Target, a bacterial HEPN domain-containing protein (possibly just one domain of it): MDDPLKWLEVAKSNLKRGEDNSYLDLTDIRLEELCFDLQQCAEKSLKAILIKNKIQFPKTHNIVELLVLIKKKLKITIPDDIKEAAILTDYAVTTRYPCDYNPVSEKEYEEAVKIARRVYMWAKMLVE

Starting design, a 64-residue minibinder: MKEEKVDEAFSELLQVFKVILATSDPEVGRIYKRILKVKLRRIEKVKDEEERLKQIKLFKELLK

The site was mostly helical, running along the target from Asn62 to Lys72 and from Asp80 to Asp90, with Glu111 contributing as well. The binder's second helix faced the Asp80 stretch, while its third reached the Asn62 stretch. All structures and outcomes here came from computer prediction, and none was measured in a lab. Each variant was built on the best design so far, called the reference, and compared with it.

## Variant 1: position 35

Introducing arginine in place of Ile35 sharply decreased the binder's predicted affinity. On the second helix, the isoleucine had rested against the target's Lys83 and Glu84. Arginine instead formed a salt bridge with the target's Glu108 and a hydrogen bond to its Pro103 backbone. The binder shifted, and its Tyr32 lost hold of the target's Asp80. A long, charged side chain seemed a poor substitute for compact hydrophobic packing here.

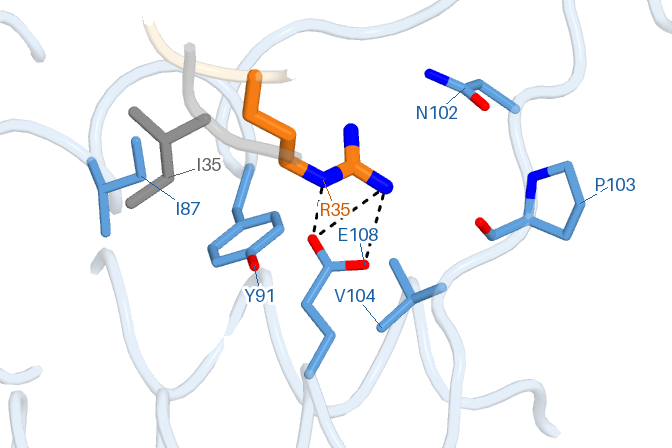
Arginine (orange) in place of Ile35 (gray) near the target's Pro103 and Glu108 (blue), with the old binder laid onto the new pose. Dashes in these pictures mark polar contacts in a single prediction; the description keeps to bonds found in a majority of the models.

## Variant 2: position 45

Think of glutamine in place of Lys45 as a neutral edit for predicted binding. This second-helix lysine had only grazed the target's Tyr101, and glutamine found no lasting partner. The charge apparently contributed little, and the reference stayed as it was.

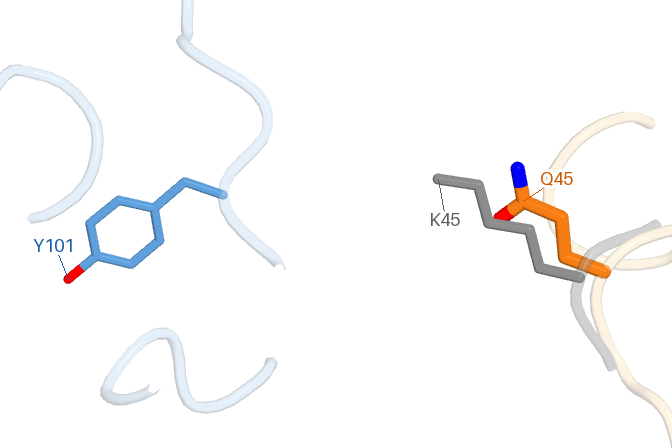
Glutamine in place of Lys45, with the target's Tyr101.

## Variant 3: position 64

Per the model, binding moved downward with methionine in place of Lys64. The binder's last residue had made only glancing contact with the target's Lys71. Methionine made no stable contact, and the binder adopted a different pose. So faint an original contact did not explain the decline.

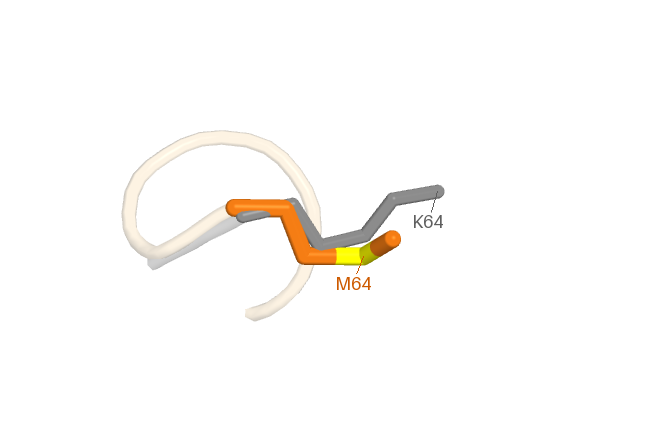
Methionine in place of Lys64, with the old binder laid onto the new pose and no target residue near enough to draw.

## Variant 4: positions 58, 62 and 63

Introducing glycine in place of Leu58, phenylalanine in place of Leu62 and isoleucine in place of Leu63 greatly decreased predicted affinity. The model could no longer place the binder reliably. Of these third-helix leucines, Leu62 had been the most engaged, nestling against the target's Val64, Leu67 and Lys83. A rigid ring may have fitted that spot badly, and glycine tends to destabilize helices, but the effects could not be separated.

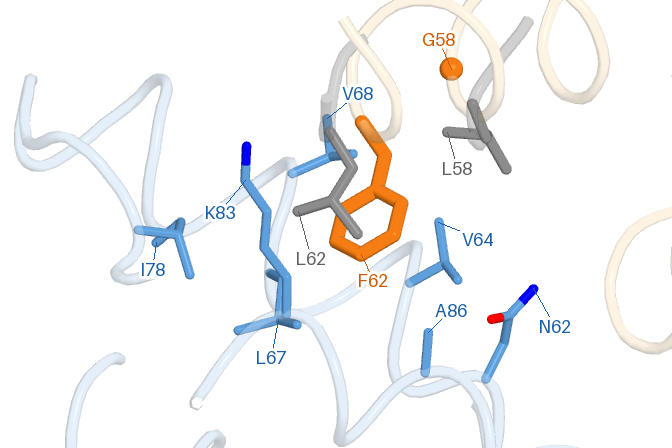
Phenylalanine in place of Leu62 and glycine in place of Leu58, with target residues including Val64, Leu67, Val68 and Lys83.

## Variant 5: positions 31, 62 and 64

Think of asparagine in place of Ile31, tryptophan in place of Leu62 and phenylalanine in place of Lys64 as a major downgrade to predicted binding. No dependable pose emerged. The binder's Ile31 had leaned on the target's Glu84, and asparagine offered less hydrophobic surface, while tryptophan demanded much more room than leucine. Either could have hurt, as could changing the terminal lysine.

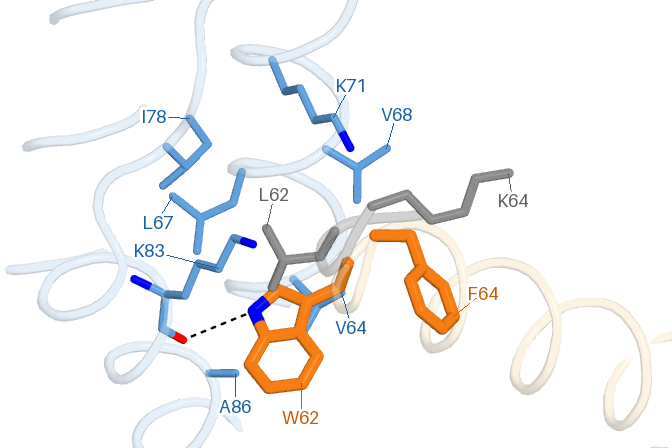
Tryptophan in place of Leu62 and phenylalanine in place of Lys64, with target residues including Val64, Leu67, Lys71 and Lys83.

## Variant 6: position 61

With asparagine in place of Glu61, modelled binding moved downward. From the third helix, the glutamate had lain against the target's Val68 and Lys72 and made a backbone hydrogen bond with its Lys71. Asparagine kept no steady contact, and the pose changed. Being shorter and uncharged, it probably offered less to this lysine-lined edge.

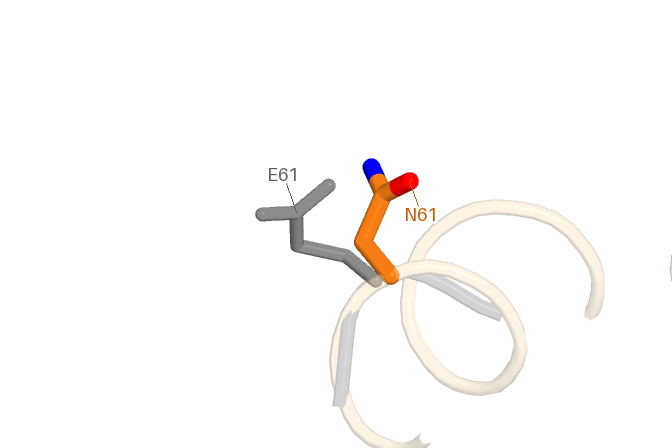
Asparagine in place of Glu61, with the old binder laid onto the new pose and no target residue within drawing range.

## Variant 7: positions 58, 62 and 64

Introducing alanine in place of Leu58, phenylalanine in place of Leu62 and proline in place of Lys64 cut predicted affinity steeply. The binder's position was again uncertain. Alanine suits helices far better than glycine, so the earlier glycine was unlikely to be the whole problem. An aromatic ring at binder position 62 was the common thread with variants 4 and 5, though it was never tried alone.

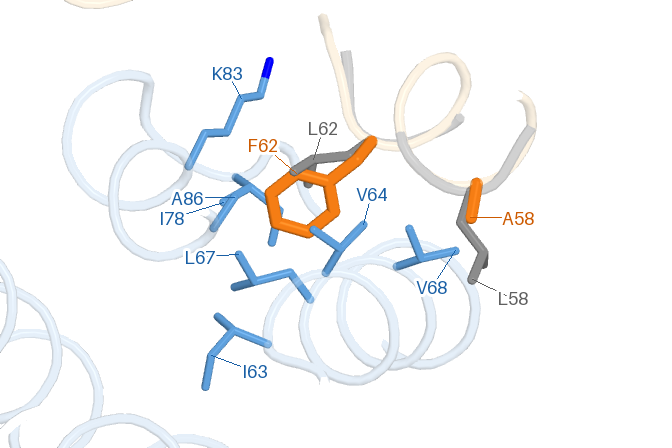
Phenylalanine in place of Leu62 and alanine in place of Leu58, laid onto the earlier design's pose near the target's Val64, Leu67, Val68 and Lys83.

## Variant 8: position 28

Think of phenylalanine in place of Val28 as a large downgrade to expected binding. This second-helix valine had just brushed the target's Asp80, yet replacing it left the model unable to settle on a pose. The ring may have crowded the acidic surface or disturbed the binder's own packing. Light contact evidently did not guarantee spare room.

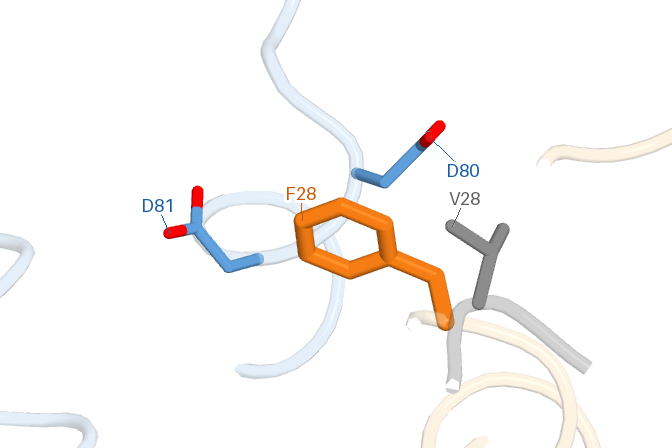
Phenylalanine in place of Val28, laid onto the earlier design's pose beside the target's Asp80 and Asp81.

## Variant 9: positions 34, 55 and 59

Per the model, binding dropped a long way with leucine in place of Arg34, methionine in place of Gln55 and tyrosine in place of Phe59. No trustworthy pose remained. The binder's Arg34 had formed salt bridges with the target's Glu84 and Glu111, which leucine cannot do. Its Gln55 had hydrogen-bonded to the target's Asn62, and its Phe59 had skimmed the target's Val64. The lost charge was a plausible but unproven cause.

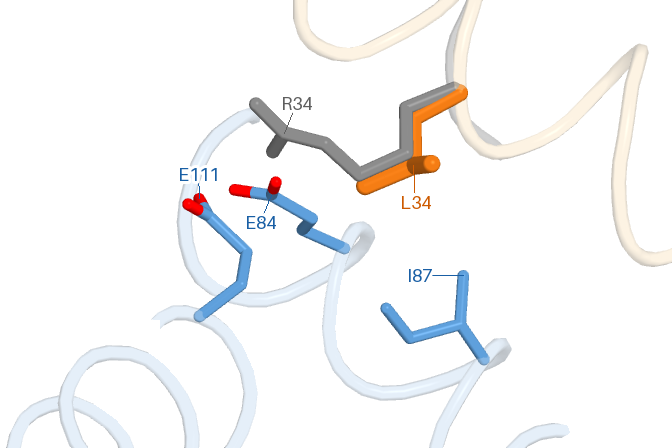
Leucine in place of Arg34, with the target's Glu84, Ile87 and Glu111.

## Variant 10: position 39

Introducing asparagine in place of Lys39 greatly increased predicted affinity. This second-helix lysine had simply rested on the target's Ala86. Asparagine kept that contact and added a hydrogen bond to the alanine's backbone, which its short amide seemed well sized to reach. The binder's Leu62 also gained a backbone hydrogen bond with the target's Lys83, while its Arg42 lost a salt bridge to the target's Asp90 and settled against Thr89. This variant became the reference, and Asn39 was carried forward.

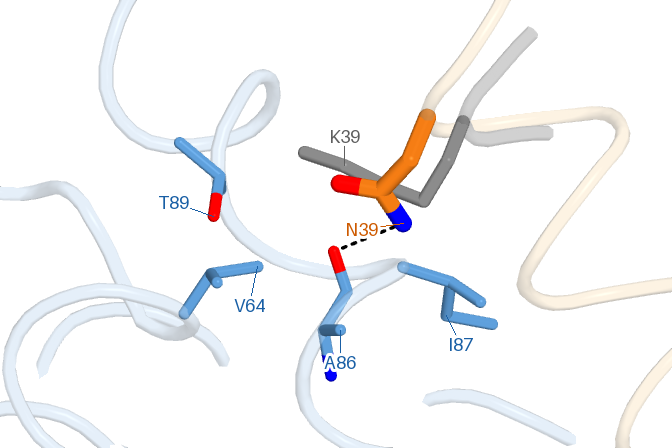
Asparagine in place of Lys39, with the target's Val64, Ala86, Ile87 and Thr89.

## Variant 11: position 42

Think of leucine in place of Arg42 as making little difference to predicted binding. Both residues packed from the second helix onto the target's Thr89 and Asp90. With the salt bridge already absent from the reference, arginine was probably serving mainly as a hydrocarbon surface, which leucine could also supply. The reference kept its arginine.

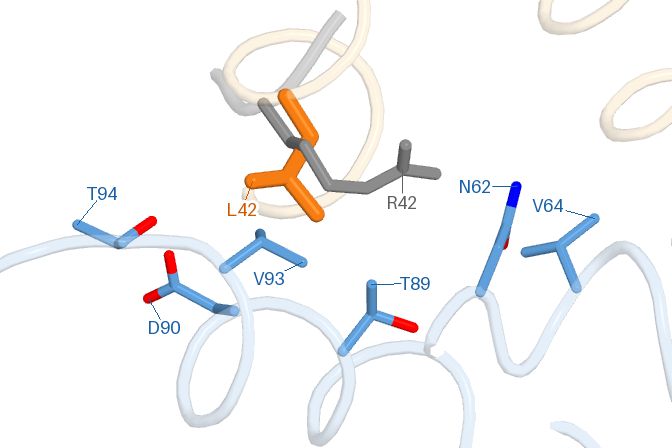
Leucine in place of Arg42, with target residues including Thr89 and Asp90.

## Variant 12: position 32

Modelled binding fell sharply with leucine in place of Tyr32. This second-helix tyrosine had both packed against and hydrogen-bonded to the target's Asp80 and Lys83, whereas leucine held on to neither. The charged pair appeared to need what tyrosine combines: a broad ring with a polar tip.

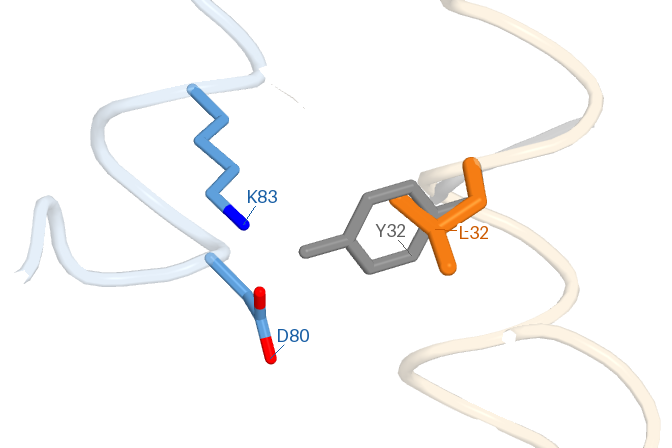
Leucine in place of Tyr32, with the target's Asp80 and Lys83.

## Variant 13: positions 38, 42 and 63

Introducing isoleucine in place of Val38, lysine in place of Arg42 and phenylalanine in place of Leu63 strongly decreased predicted affinity. Isoleucine kept valine's contact with the target's Ile87 and also reached Asp90, lysine held only the target's Thr89, and phenylalanine lay on its Lys83 and Ala86. Meanwhile, the binder's Tyr32 lost its hydrogen bonds to the target's Asp80 and Lys83. The new packing may have come at the expense of that anchor, though no single replacement could be blamed.

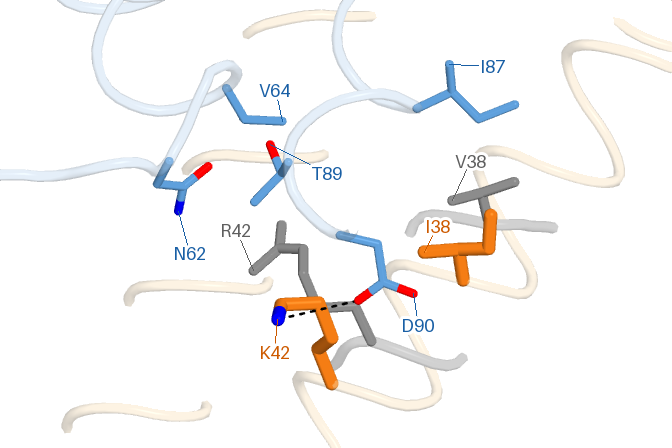
Lysine in place of Arg42 and isoleucine in place of Val38, with target residues including Ile87, Thr89 and Asp90.

## Variant 14: positions 42, 61 and 63

Think of glutamine in place of Arg42, tryptophan in place of Glu61 and valine in place of Leu63 as a severe downgrade to computed binding. Glutamine traded arginine's packing for a hydrogen bond to the target's Asp90. Tryptophan covered the target's Val68 and Lys72 but could not keep the salt bridge that glutamate made with Lys71 in the reference. Valine, like leucine, scarcely met the target's Lys83. The binder's Asn39 also lost its hydrogen bond to the target's Ala86 backbone, which may have contributed.

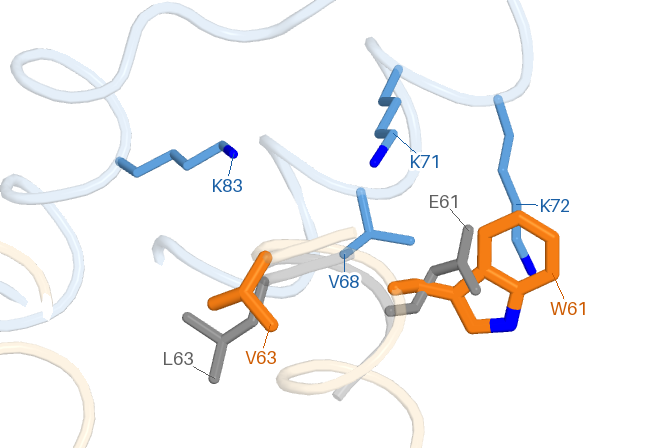
Tryptophan in place of Glu61 and valine in place of Leu63, with the target's Val68, Lys71, Lys72 and Lys83.

## Variant 15: position 11

Per the model, binding moved neither up nor down with lysine in place of Ser11. Neither side chain engaged the target from this spot on the first helix. A salt bridge appeared between the binder's Glu61 and the target's Lys72, but without evident benefit, and the replacement was not kept.

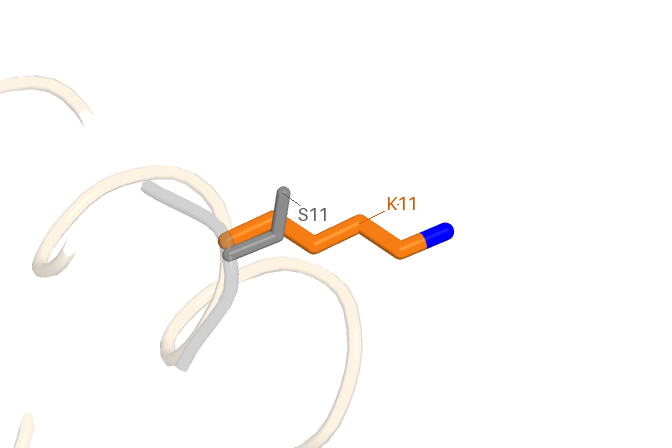
Lysine in place of Ser11, with no target residue close enough to show.

## Variant 16: positions 38, 54 and 59

Introducing threonine in place of Val38, arginine in place of Lys54 and leucine in place of Phe59 increased predicted affinity. Threonine, similar in shape to valine, stayed against the target's Ile87. On the third helix, arginine turned a passing contact with the target's Glu65 into a salt bridge, and leucine touched the target's Val64 as lightly as phenylalanine had. The binder's Arg42 regained its salt bridge to the target's Asp90, while its Gln55 lost the hydrogen bond to the target's Asn62. Better charge pairing was a likely explanation, but the credit belonged to the set, and all three were kept.

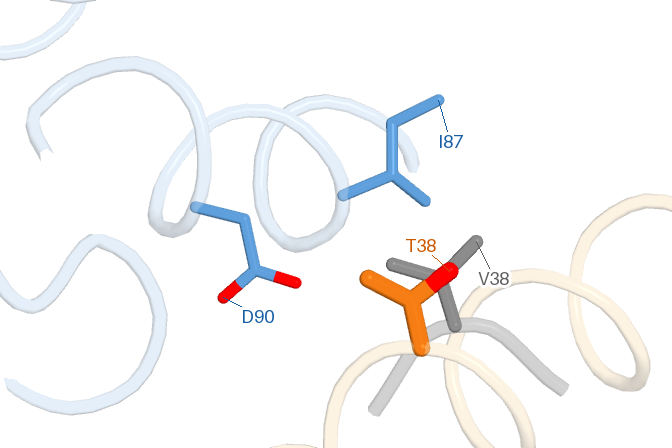
Threonine in place of Val38, with the target's Ile87 and Asp90.

## What the predictions favor

Variant 16 was the best design overall, with a confidently modelled interface and far better predicted binding than the start. It carried Thr38, Asn39, Arg54 and Leu59.

Final design: MKEEKVDEAFSELLQVFKVILATSDPEVGRIYKRILKTNLRRIEKVKDEEERLRQIKLLKELLK

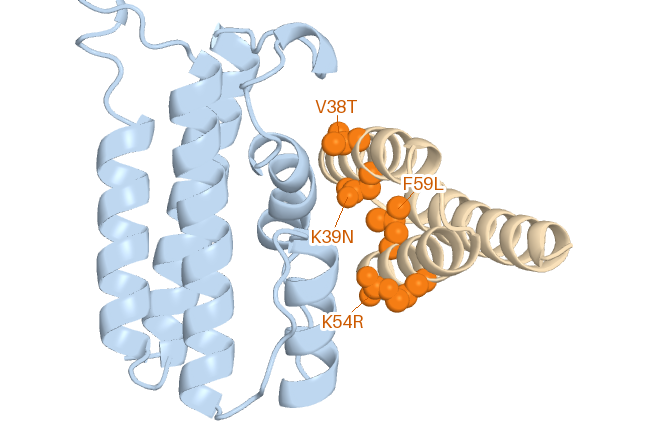
The final complex, with the target in pale blue, the binder in pale orange and the side chains that differ from the start as orange spheres.

On the binder's second helix, the predictions favored tyrosine at 32 for the target's Asp80 and Lys83, a compact hydrophobe at 35 against Lys83 and Glu84, and asparagine at 39 for the Ala86 backbone. These had the clearest support, from single replacements. The final design also set Ile31 against the target's Glu84 and the small Thr38 against its Ile87. Binder arginines met the target's acids: 34 with Glu84 and Glu111, 41 and 42 with Asp90, and 54 with Glu65. Position 42, however, also tolerated leucine.

On the third helix, the predictions favored glutamate at 61 beside the target's Lys71 and Lys72 and, less certainly, leucines at 58 and 62 over its Val64, Leu67 and Val68 patch. They argued against arginine at binder position 35, leucine at 32, asparagine at 61, methionine at 64 and a bulky ring at 28 or, tentatively, 62. Above all, they discouraged seeking extra contacts at the cost of the hydrogen bonds made by the binder's Tyr32 and Asn39.